# Nanobody variants against beta-phosphoglucomutase

The nanobody covers a patch of helices and adjoining loops on beta-phosphoglucomutase from the Bacteroidota/Chlorobiota group. Prolines, histidines, alanines and a leucine make up much of this surface, with charged and amide side chains among them.

Target sequence: MNIAILFDMDGVIVDSNPYHKLAFQAFLKQHNITLSDEELKTNVFGRTNKEIMSYIFSDDASPQQTEQWANEKEAIFRDLYKEDIKAVKGLHSFLQEIKERGIATAVGTSAPLANLDFVLDLLNIRQYFDVLVHSKDVTHGKPHPEVYLKAAAQLGVAPGNCIVIEDSLPGVQAGLNAGMKVIGITTTHTPEELQDTDLVIQDFDNLSLEKITGLF

Starting nanobody sequence: QLQLVESGGGLVQPGGSLRLSCEASGFTVSDEVFGWYRQAPGKQRELVAAILPDGYTNFADSVKGRFTISRDNAKNTVYLQMNSLRPEDTAIYYCATLGEGSSGRRYPEIYWGKGTPVTVSS

Computed backbone of the complex, before any changes:
Amino acid sequence: MNIAILFDMDGVIVDSNPYHKLAFQAFLKQHNITLSDEELKTNVFGRTNKEIMSYIFSDDASPQQTEQWANEKEAIFRDLYKEDIKAVKGLHSFLQEIKERGIATAVGTSAPLANLDFVLDLLNIRQYFDVLVHSKDVTHGKPHPEVYLKAAAQLGVAPGNCIVIEDSLPGVQAGLNAGMKVIGITTTHTPEELQDTDLVIQDFDNLSLEKITGLF
Amino acid sequence: QLQLVESGGGLVQPGGSLRLSCEASGFTVSDEVFGWYRQAPGKQRELVAAILPDGYTNFADSVKGRFTISRDNAKNTVYLQMNSLRPEDTAIYYCATLGEGSSGRRYPEIYWGKGTPVTVSS
């Protein structure tokens, strides 16, 4: 059976979400913007960078200006995270094991290319991935299945033979919408919140080739 | 306002061919991921084929080499060409895409057509 494993990046390869929050707070401070807790909850959390920047600055800003602000925030993230970056527990050993078995691999991330390069290069894990799909490679973000369907198409693997590893509810839904098996990892959500997945793990130390093949 | 209308299903003998059509309203077929799903009696709905905005396609292993997916942007229509049909291809076939659900929802939902039945039998 020709199996592929499709990895999300944030919350799966790296437990980066706390640093994304810190970066956003630093970004706001640099622009002399103060948002109340209610404003953050209502207009920022769970929103796309486009929605957030439109709320903060103006909804009549050009797409180019909105992208520039998003890139500023992501650059702050990379600067804050570079000294603390580490893989989720067990990732390196797992990647080595699946590479030795000849299992096809891809990354499917909502992050920009610069963040993808940052993570893969600092962790020295780029060699483990056959295909990389990032935010500019797709028209629609998660929970649209596009990112994972594109990864599968580029790997030449049928969606029914793919496993998505995800930490987020929109990402889980993207994998399910693509007709794939989904493993939920509890870096962001509880096992109960991830119960609609095919398997829930805490980290990669608890994931084996036997468990992977058993999903089929 | 949002509508997916499937057509082209029917009864066909093994080895035969059918072409399913999905005419979209409220979606632009060149901008969206479109999929054909099928549901056989007593089975879960499965993805059969998908076409991405940039033209990449996916197929289930069971239909690779027998089915093709395409679109006609002028007619805002997605097609599933089904060749060398087998009895196990018998199912209700659904066109689907992601679109806006109820107003105010954070996550889009898969929007389903009503389905078109295909029966492959001698």

All structures and effects on binding described here are computed predictions, not laboratory measurements. Each mutant is compared with the parent sequence, meaning the best design up to that point. Numbering runs sequentially along each chain and follows no antibody scheme.

## 1. Glu32→Tyr/Pro53→Phe

For the Glu32→Tyr/Pro53→Phe mutant, predicted binding strength shrinks sharply. In the parent, Glu32 of CDR1 hydrogen-bonds to target His140, and Pro53 of CDR2 grazes target Thr139 and Glu146. The mutant cannot be placed reliably on the target. The aromatic rings may crowd this edge of the site, though their effects cannot be separated.

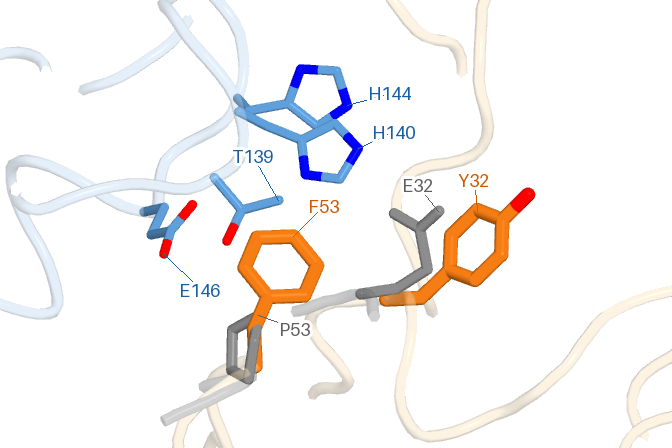
Glu32→Tyr/Pro53→Phe, with old side chains in gray, new ones in orange, and target Thr139, His140, His144 and Glu146 in blue. Each close-up shows one of several predicted models, with close polar atoms joined by dashes; a bond that most other predictions lack is treated as absent in the text.

## 2. Asp54→Trp

According to the model, Asp54→Trp likely diminishes binding greatly. Asp54 of CDR2 forms a salt bridge with target Lys150, and with tryptophan there, no dependable complex emerges. The charge pair is gone, but the bulk of the indole could matter as much or more.

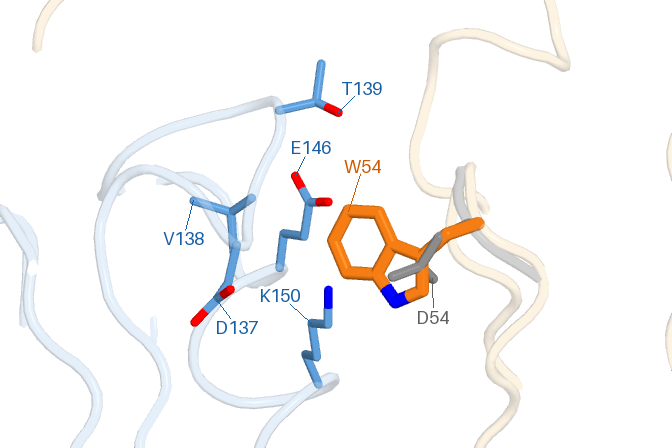
Asp54→Trp overlaid on the parent's pose, near target Thr139, Glu146 and Lys150.

## 3. Arg106→Met

Arg106→Met is flagged as probably binding more loosely than the parent sequence. Arg106 of CDR3 lies near target Arg47, so a neutral side chain might be expected to relieve repulsion. Instead the binding mode becomes uncertain, which the contacts do not explain. The starting design remains the parent.

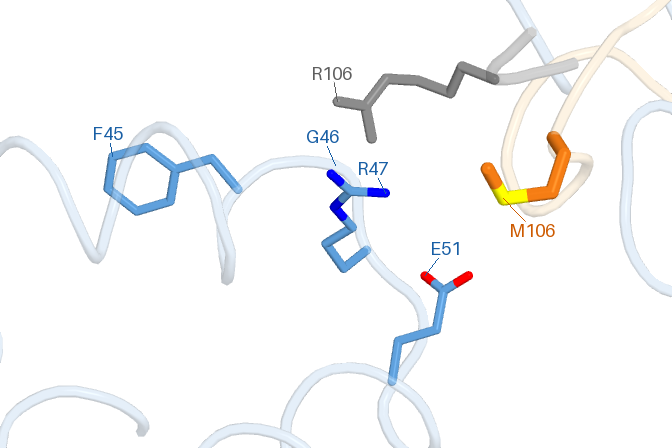
Arg106→Met overlaid on the parent's pose, near target Phe45, Gly46, Arg47 and Glu51.

## 4. Pro108→Val

The Pro108→Val mutant is classed as affinity-enhancing in the prediction. Pro108 of CDR3 rests against target Pro143. Valine keeps that contact and also reaches target His144, suggesting that its branched side chain covers this loop better than the compact proline ring. Val108 is carried forward.

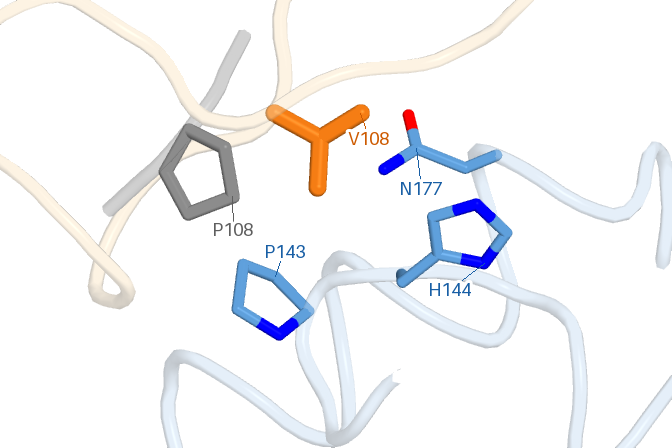
Pro108→Val beside target Pro143, His144 and Asn177.

## 5. Asn58→Gln

Modelled binding by the Asn58→Gln mutant trails far behind that of the parent sequence. Asn58 of CDR2 hydrogen-bonds to the backbone of target Leu149 and nestles against that residue and target Pro159. Glutamine offers the same amide on a longer arm, yet yields no trustworthy pose. A backbone partner has little freedom to move, so side-chain length probably matters here.

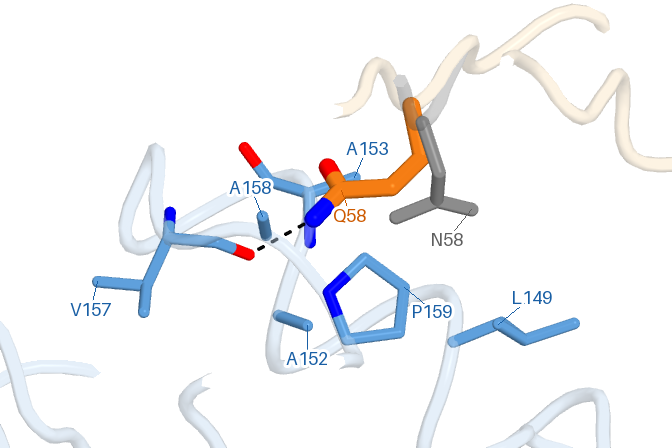
Asn58→Gln among target Leu149, Ala152, Ala153 and Pro159.

## 6. Tyr107→Thr

Tyr107→Thr is predicted to be neutral for binding. Tyr107 of CDR3 only brushes target Pro143, and threonine does the same, so the ring seems to add little to the interface. The parent keeps its tyrosine.

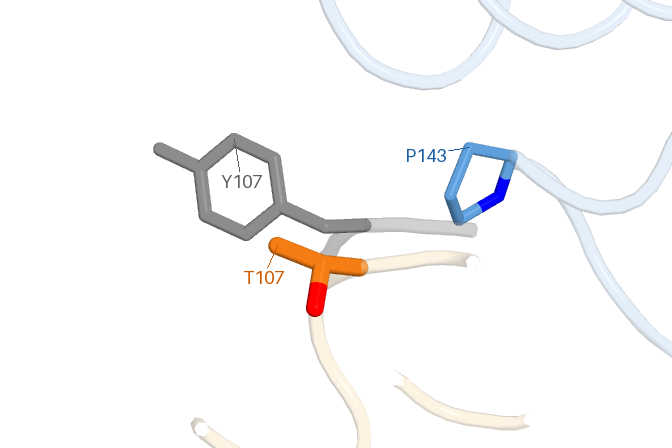
Tyr107→Thr next to target Pro143.

## 7. Asn58→Ile/Arg106→Asn

With Asn58→Ile/Arg106→Asn, computed binding strength falls steeply. Isoleucine cannot make the side-chain hydrogen bond from Asn58 to the backbone of target Leu149, while binder Arg106 only skims target Gly46 and Pro143 in this parent. The mutant has no well-defined placement. The lost bond is a plausible cause, but either substitution may contribute.

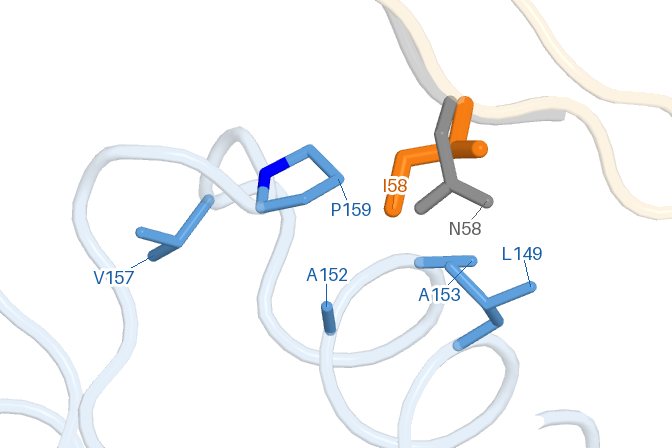
Asn58→Ile among target Leu149, Ala152, Ala153, Val157 and Pro159.

## 8. Tyr107→Glu

From what the model says, Tyr107→Glu likely has no appreciable effect on binding. Glutamate, like tyrosine, makes only glancing contact with target Pro143. Aromatic, small polar and acidic side chains all fare alike, as would suit a position at the rim. The substitution is not retained.

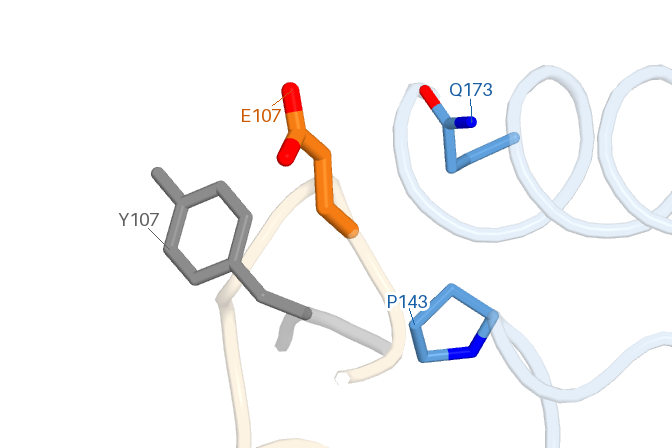
Tyr107→Glu with target Pro143 and Gln173.

## 9. Leu52→Tyr

The prediction flags Leu52→Tyr as probably a much looser binder than the parent sequence. Leu52 of CDR2 lies against target Leu149 and Lys150, where a leucine and the hydrocarbon stem of a lysine can offer a nonpolar surface. The tyrosine mutant finds no convincing fit, perhaps because its longer, rigid ring needs more room.

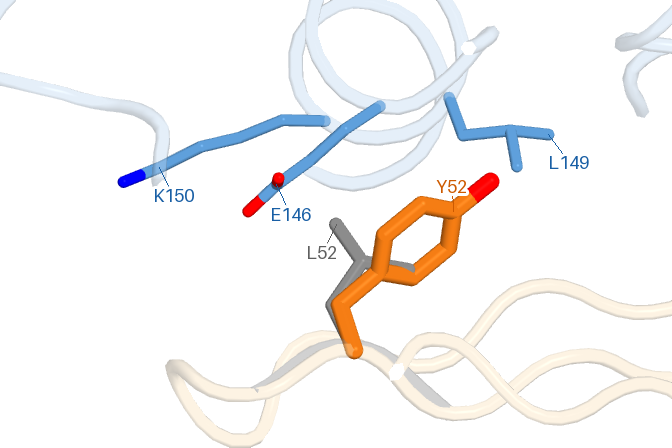
Leu52→Tyr overlaid on the parent's pose, near target Glu146, Leu149 and Lys150.

## 10. Leu98→Tyr

The model classifies Leu98→Tyr as strongly affinity-enhancing. In the current parent, Leu98 of CDR3 packs against target Pro145 alone, whereas tyrosine spans target His144 and Pro145. Aromatic faces pair well with histidine and proline rings, which may account for the gain. Tyr98 joins Val108 in the parent sequence.

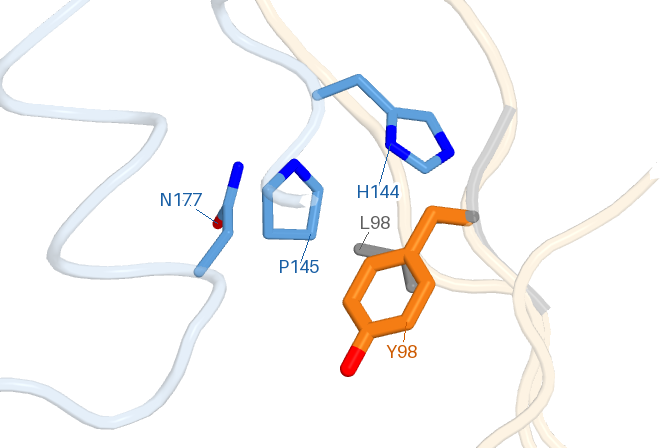
Leu98→Tyr beside target His144, Pro145 and Asn177.

## 11. Pro53→Asn

Predicted binding by the Pro53→Asn mutant falls far short of the parent's. Binder Pro53 now sits against target Glu146. Asparagine trades that packing for a hydrogen bond to target Thr139, and the backbone hydrogen bond from binder Asp31 to target His140 disappears. Proline may hold CDR2 in a shape that also helps seat CDR1.

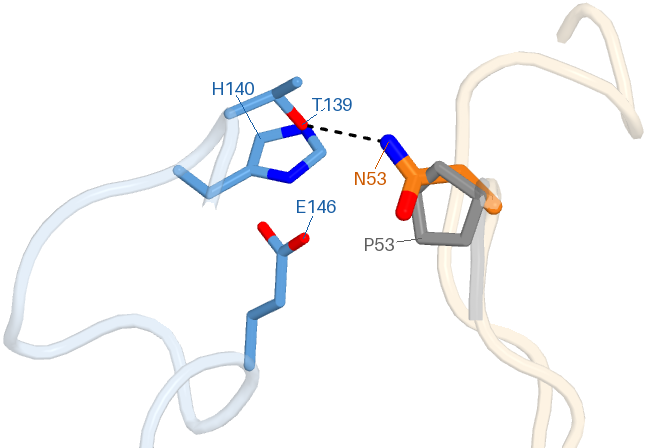
Pro53→Asn near target Thr139, His140 and Glu146.

## 12. Pro53→Leu/Asn58→Tyr

Pro53→Leu/Asn58→Tyr is computed to be highly unfavorable for binding. It replaces both the proline against target Glu146 and the asparagine bonded to the backbone of target Leu149, and the complex can no longer be modelled with confidence. Each position has already proved sensitive alone, so neither can be singled out.

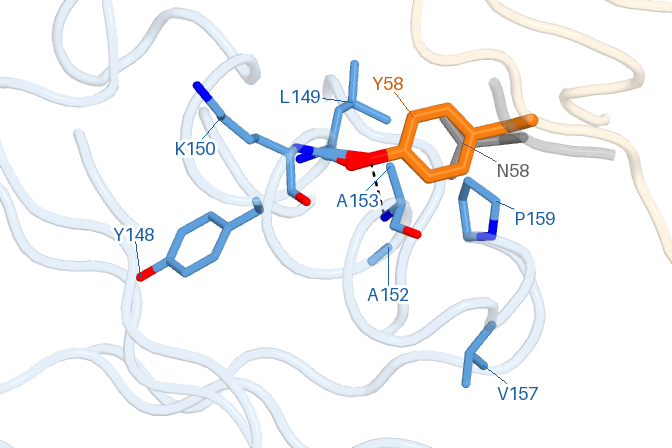
Asn58→Tyr among target Tyr148, Leu149, Ala152, Ala153 and Pro159.

## 13. Glu32→Gln

For the Glu32→Gln mutant, expected binding strength stays about the same. Binder Glu32 is only in marginal contact with target His140 in this parent. Glutamine packs against that histidine and hydrogen-bonds to it and to target His144. The new bonds may simply replace bonds to water, giving no net gain. Glu32 stays.

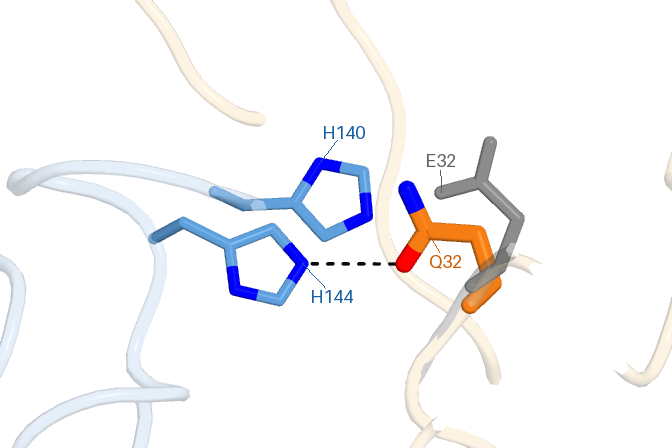
Glu32→Gln with target His140 and His144.

## 14. Val33→Leu/Thr57→Ile

The model indicates that Val33→Leu/Thr57→Ile likely weakens binding severely. Val33 of CDR1 fits against target His144 and Glu146; leucine keeps the histidine contact but shifts from Glu146 to target Leu149. Position 57 of CDR2 hardly meets target Ala153 with either side chain. The altered packing points toward Leu33, although it is not tested alone.

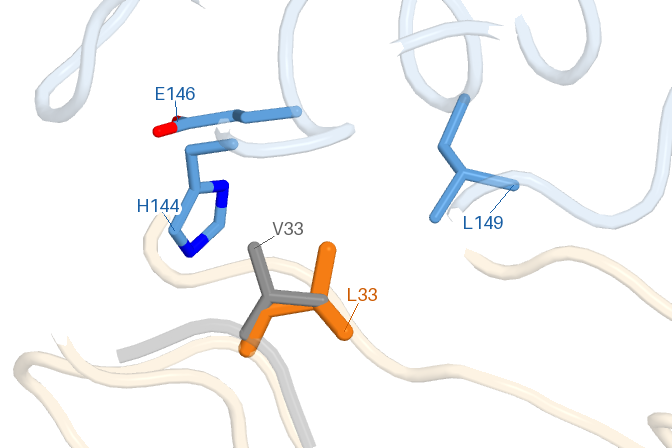
Val33→Leu near target His144, Glu146 and Leu149.

## 15. Tyr98→Thr/Arg105→Gly

Tyr98→Thr/Arg105→Gly is flagged by the model as probably binding far more loosely than the parent sequence. Binder Tyr98 covers target His144 and Pro145, while Arg105 of CDR3 merely grazes target Pro143. No reliable arrangement is found for the mutant. Losing the ring is the likelier cause, but glycine could also make CDR3 too flexible.

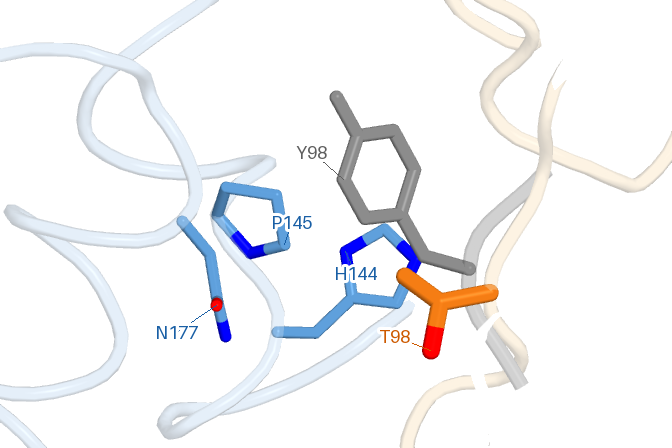
Tyr98→Thr overlaid on the parent's pose, near target His144, Pro145 and Asn177.

## 16. Val33→Asp

The predicted classification for Val33→Asp is strongly affinity-reducing. Valine supplies nonpolar packing against target His144 and Glu146. Aspartate loses the histidine contact and brings a negative charge right up to the glutamate, so repulsion probably compounds the poorer packing.

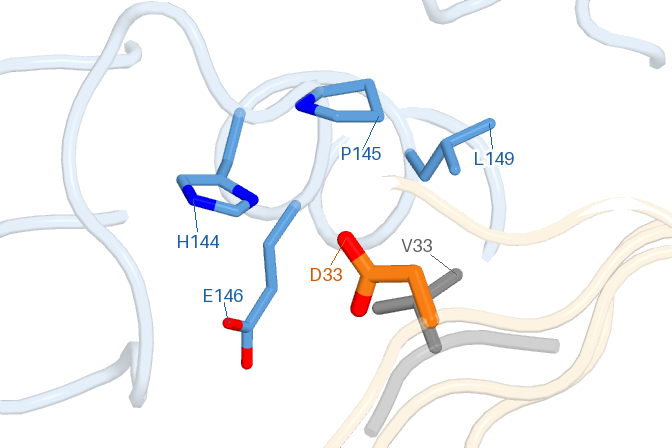
Val33→Asp near target His144, Pro145, Glu146 and Leu149.

## 17. Tyr98→Glu

Computed binding by the Tyr98→Glu mutant lags far behind that of the parent sequence. Glu98 still touches target Pro145, but a hydrogen bond from its backbone replaces the packing on target His144. A flexible, charged side chain appears to be a poor substitute for a ring here.

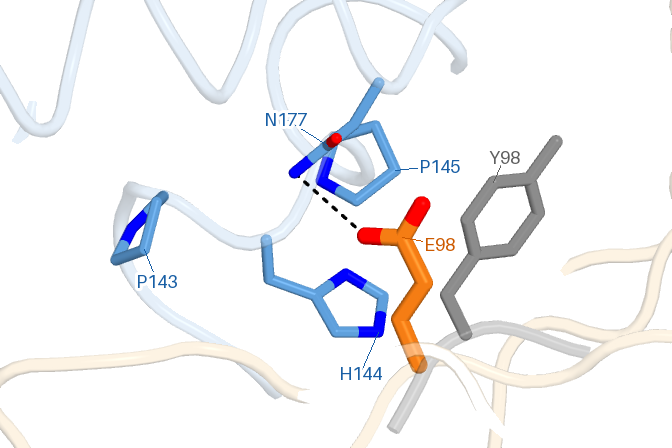
Tyr98→Glu near target Pro143, His144, Pro145 and Asn177.

## 18. Asp54→Ser/Tyr98→Phe

Asp54→Ser/Tyr98→Phe is predicted to be favorable for binding. Ser54 gives up the salt bridge and scarcely reaches target Lys150. Phe98 keeps the packing on target His144 and Pro145 and adds target Asn177, possibly because the ring settles closer without its hydroxyl. Neither substitution can be credited alone, but the salt bridge appears dispensable in this setting. Both are carried forward.

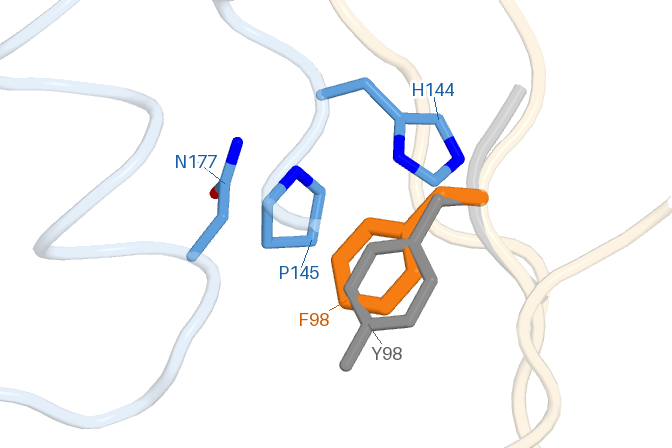
Tyr98→Phe beside target His144, Pro145 and Asn177.

## The top-ranked design

The best design combines Asp54→Ser/Leu98→Phe/Pro108→Val and is predicted to bind far better than the starting nanobody.

Final sequence: QLQLVESGGGLVQPGGSLRLSCEASGFTVSDEVFGWYRQAPGKQRELVAAILPSGYTNFADSVKGRFTISRDNAKNTVYLQMNSLRPEDTAIYYCATFGEGSSGRRYVEIYWGKGTPVTVSS

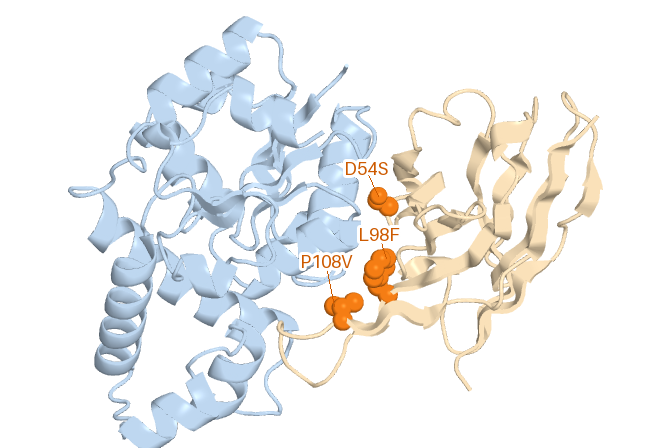
The final complex, with the target in pale blue, the binder in pale orange, and binder Ser54, Phe98 and Val108 as orange spheres.

## What this target wants from a binder

The predictions favor nonpolar cover over the target's Pro143, His144 and Pro145, supplied by an aromatic ring at binder position 98 and valines at 108 and 33. Along the target helix from Glu146 to Gln154, they favor keeping binder Leu52 and Pro53 for packing, and Asn58, whose short amide reaches the backbone of target Leu149. Binder Tyr56 also lies on this helix, while binder Asp31, Leu47, Asp61 and Lys64 contact the flanking loops, though none of these is varied.

There is more latitude at binder position 107, which accepts threonine or glutamate, and at 32, which accepts glutamine. Serine is tolerated at 54, at least alongside Phe98.

The predictions disfavor acidic side chains at binder positions 33 and 98, large aromatics at 52 and 54, and every tested mutant that replaces Pro53, Asn58 or Arg106. Extra hydrogen bonds are no guarantee of better predicted binding on this surface, and mutants that gain one at the expense of close packing rank much lower.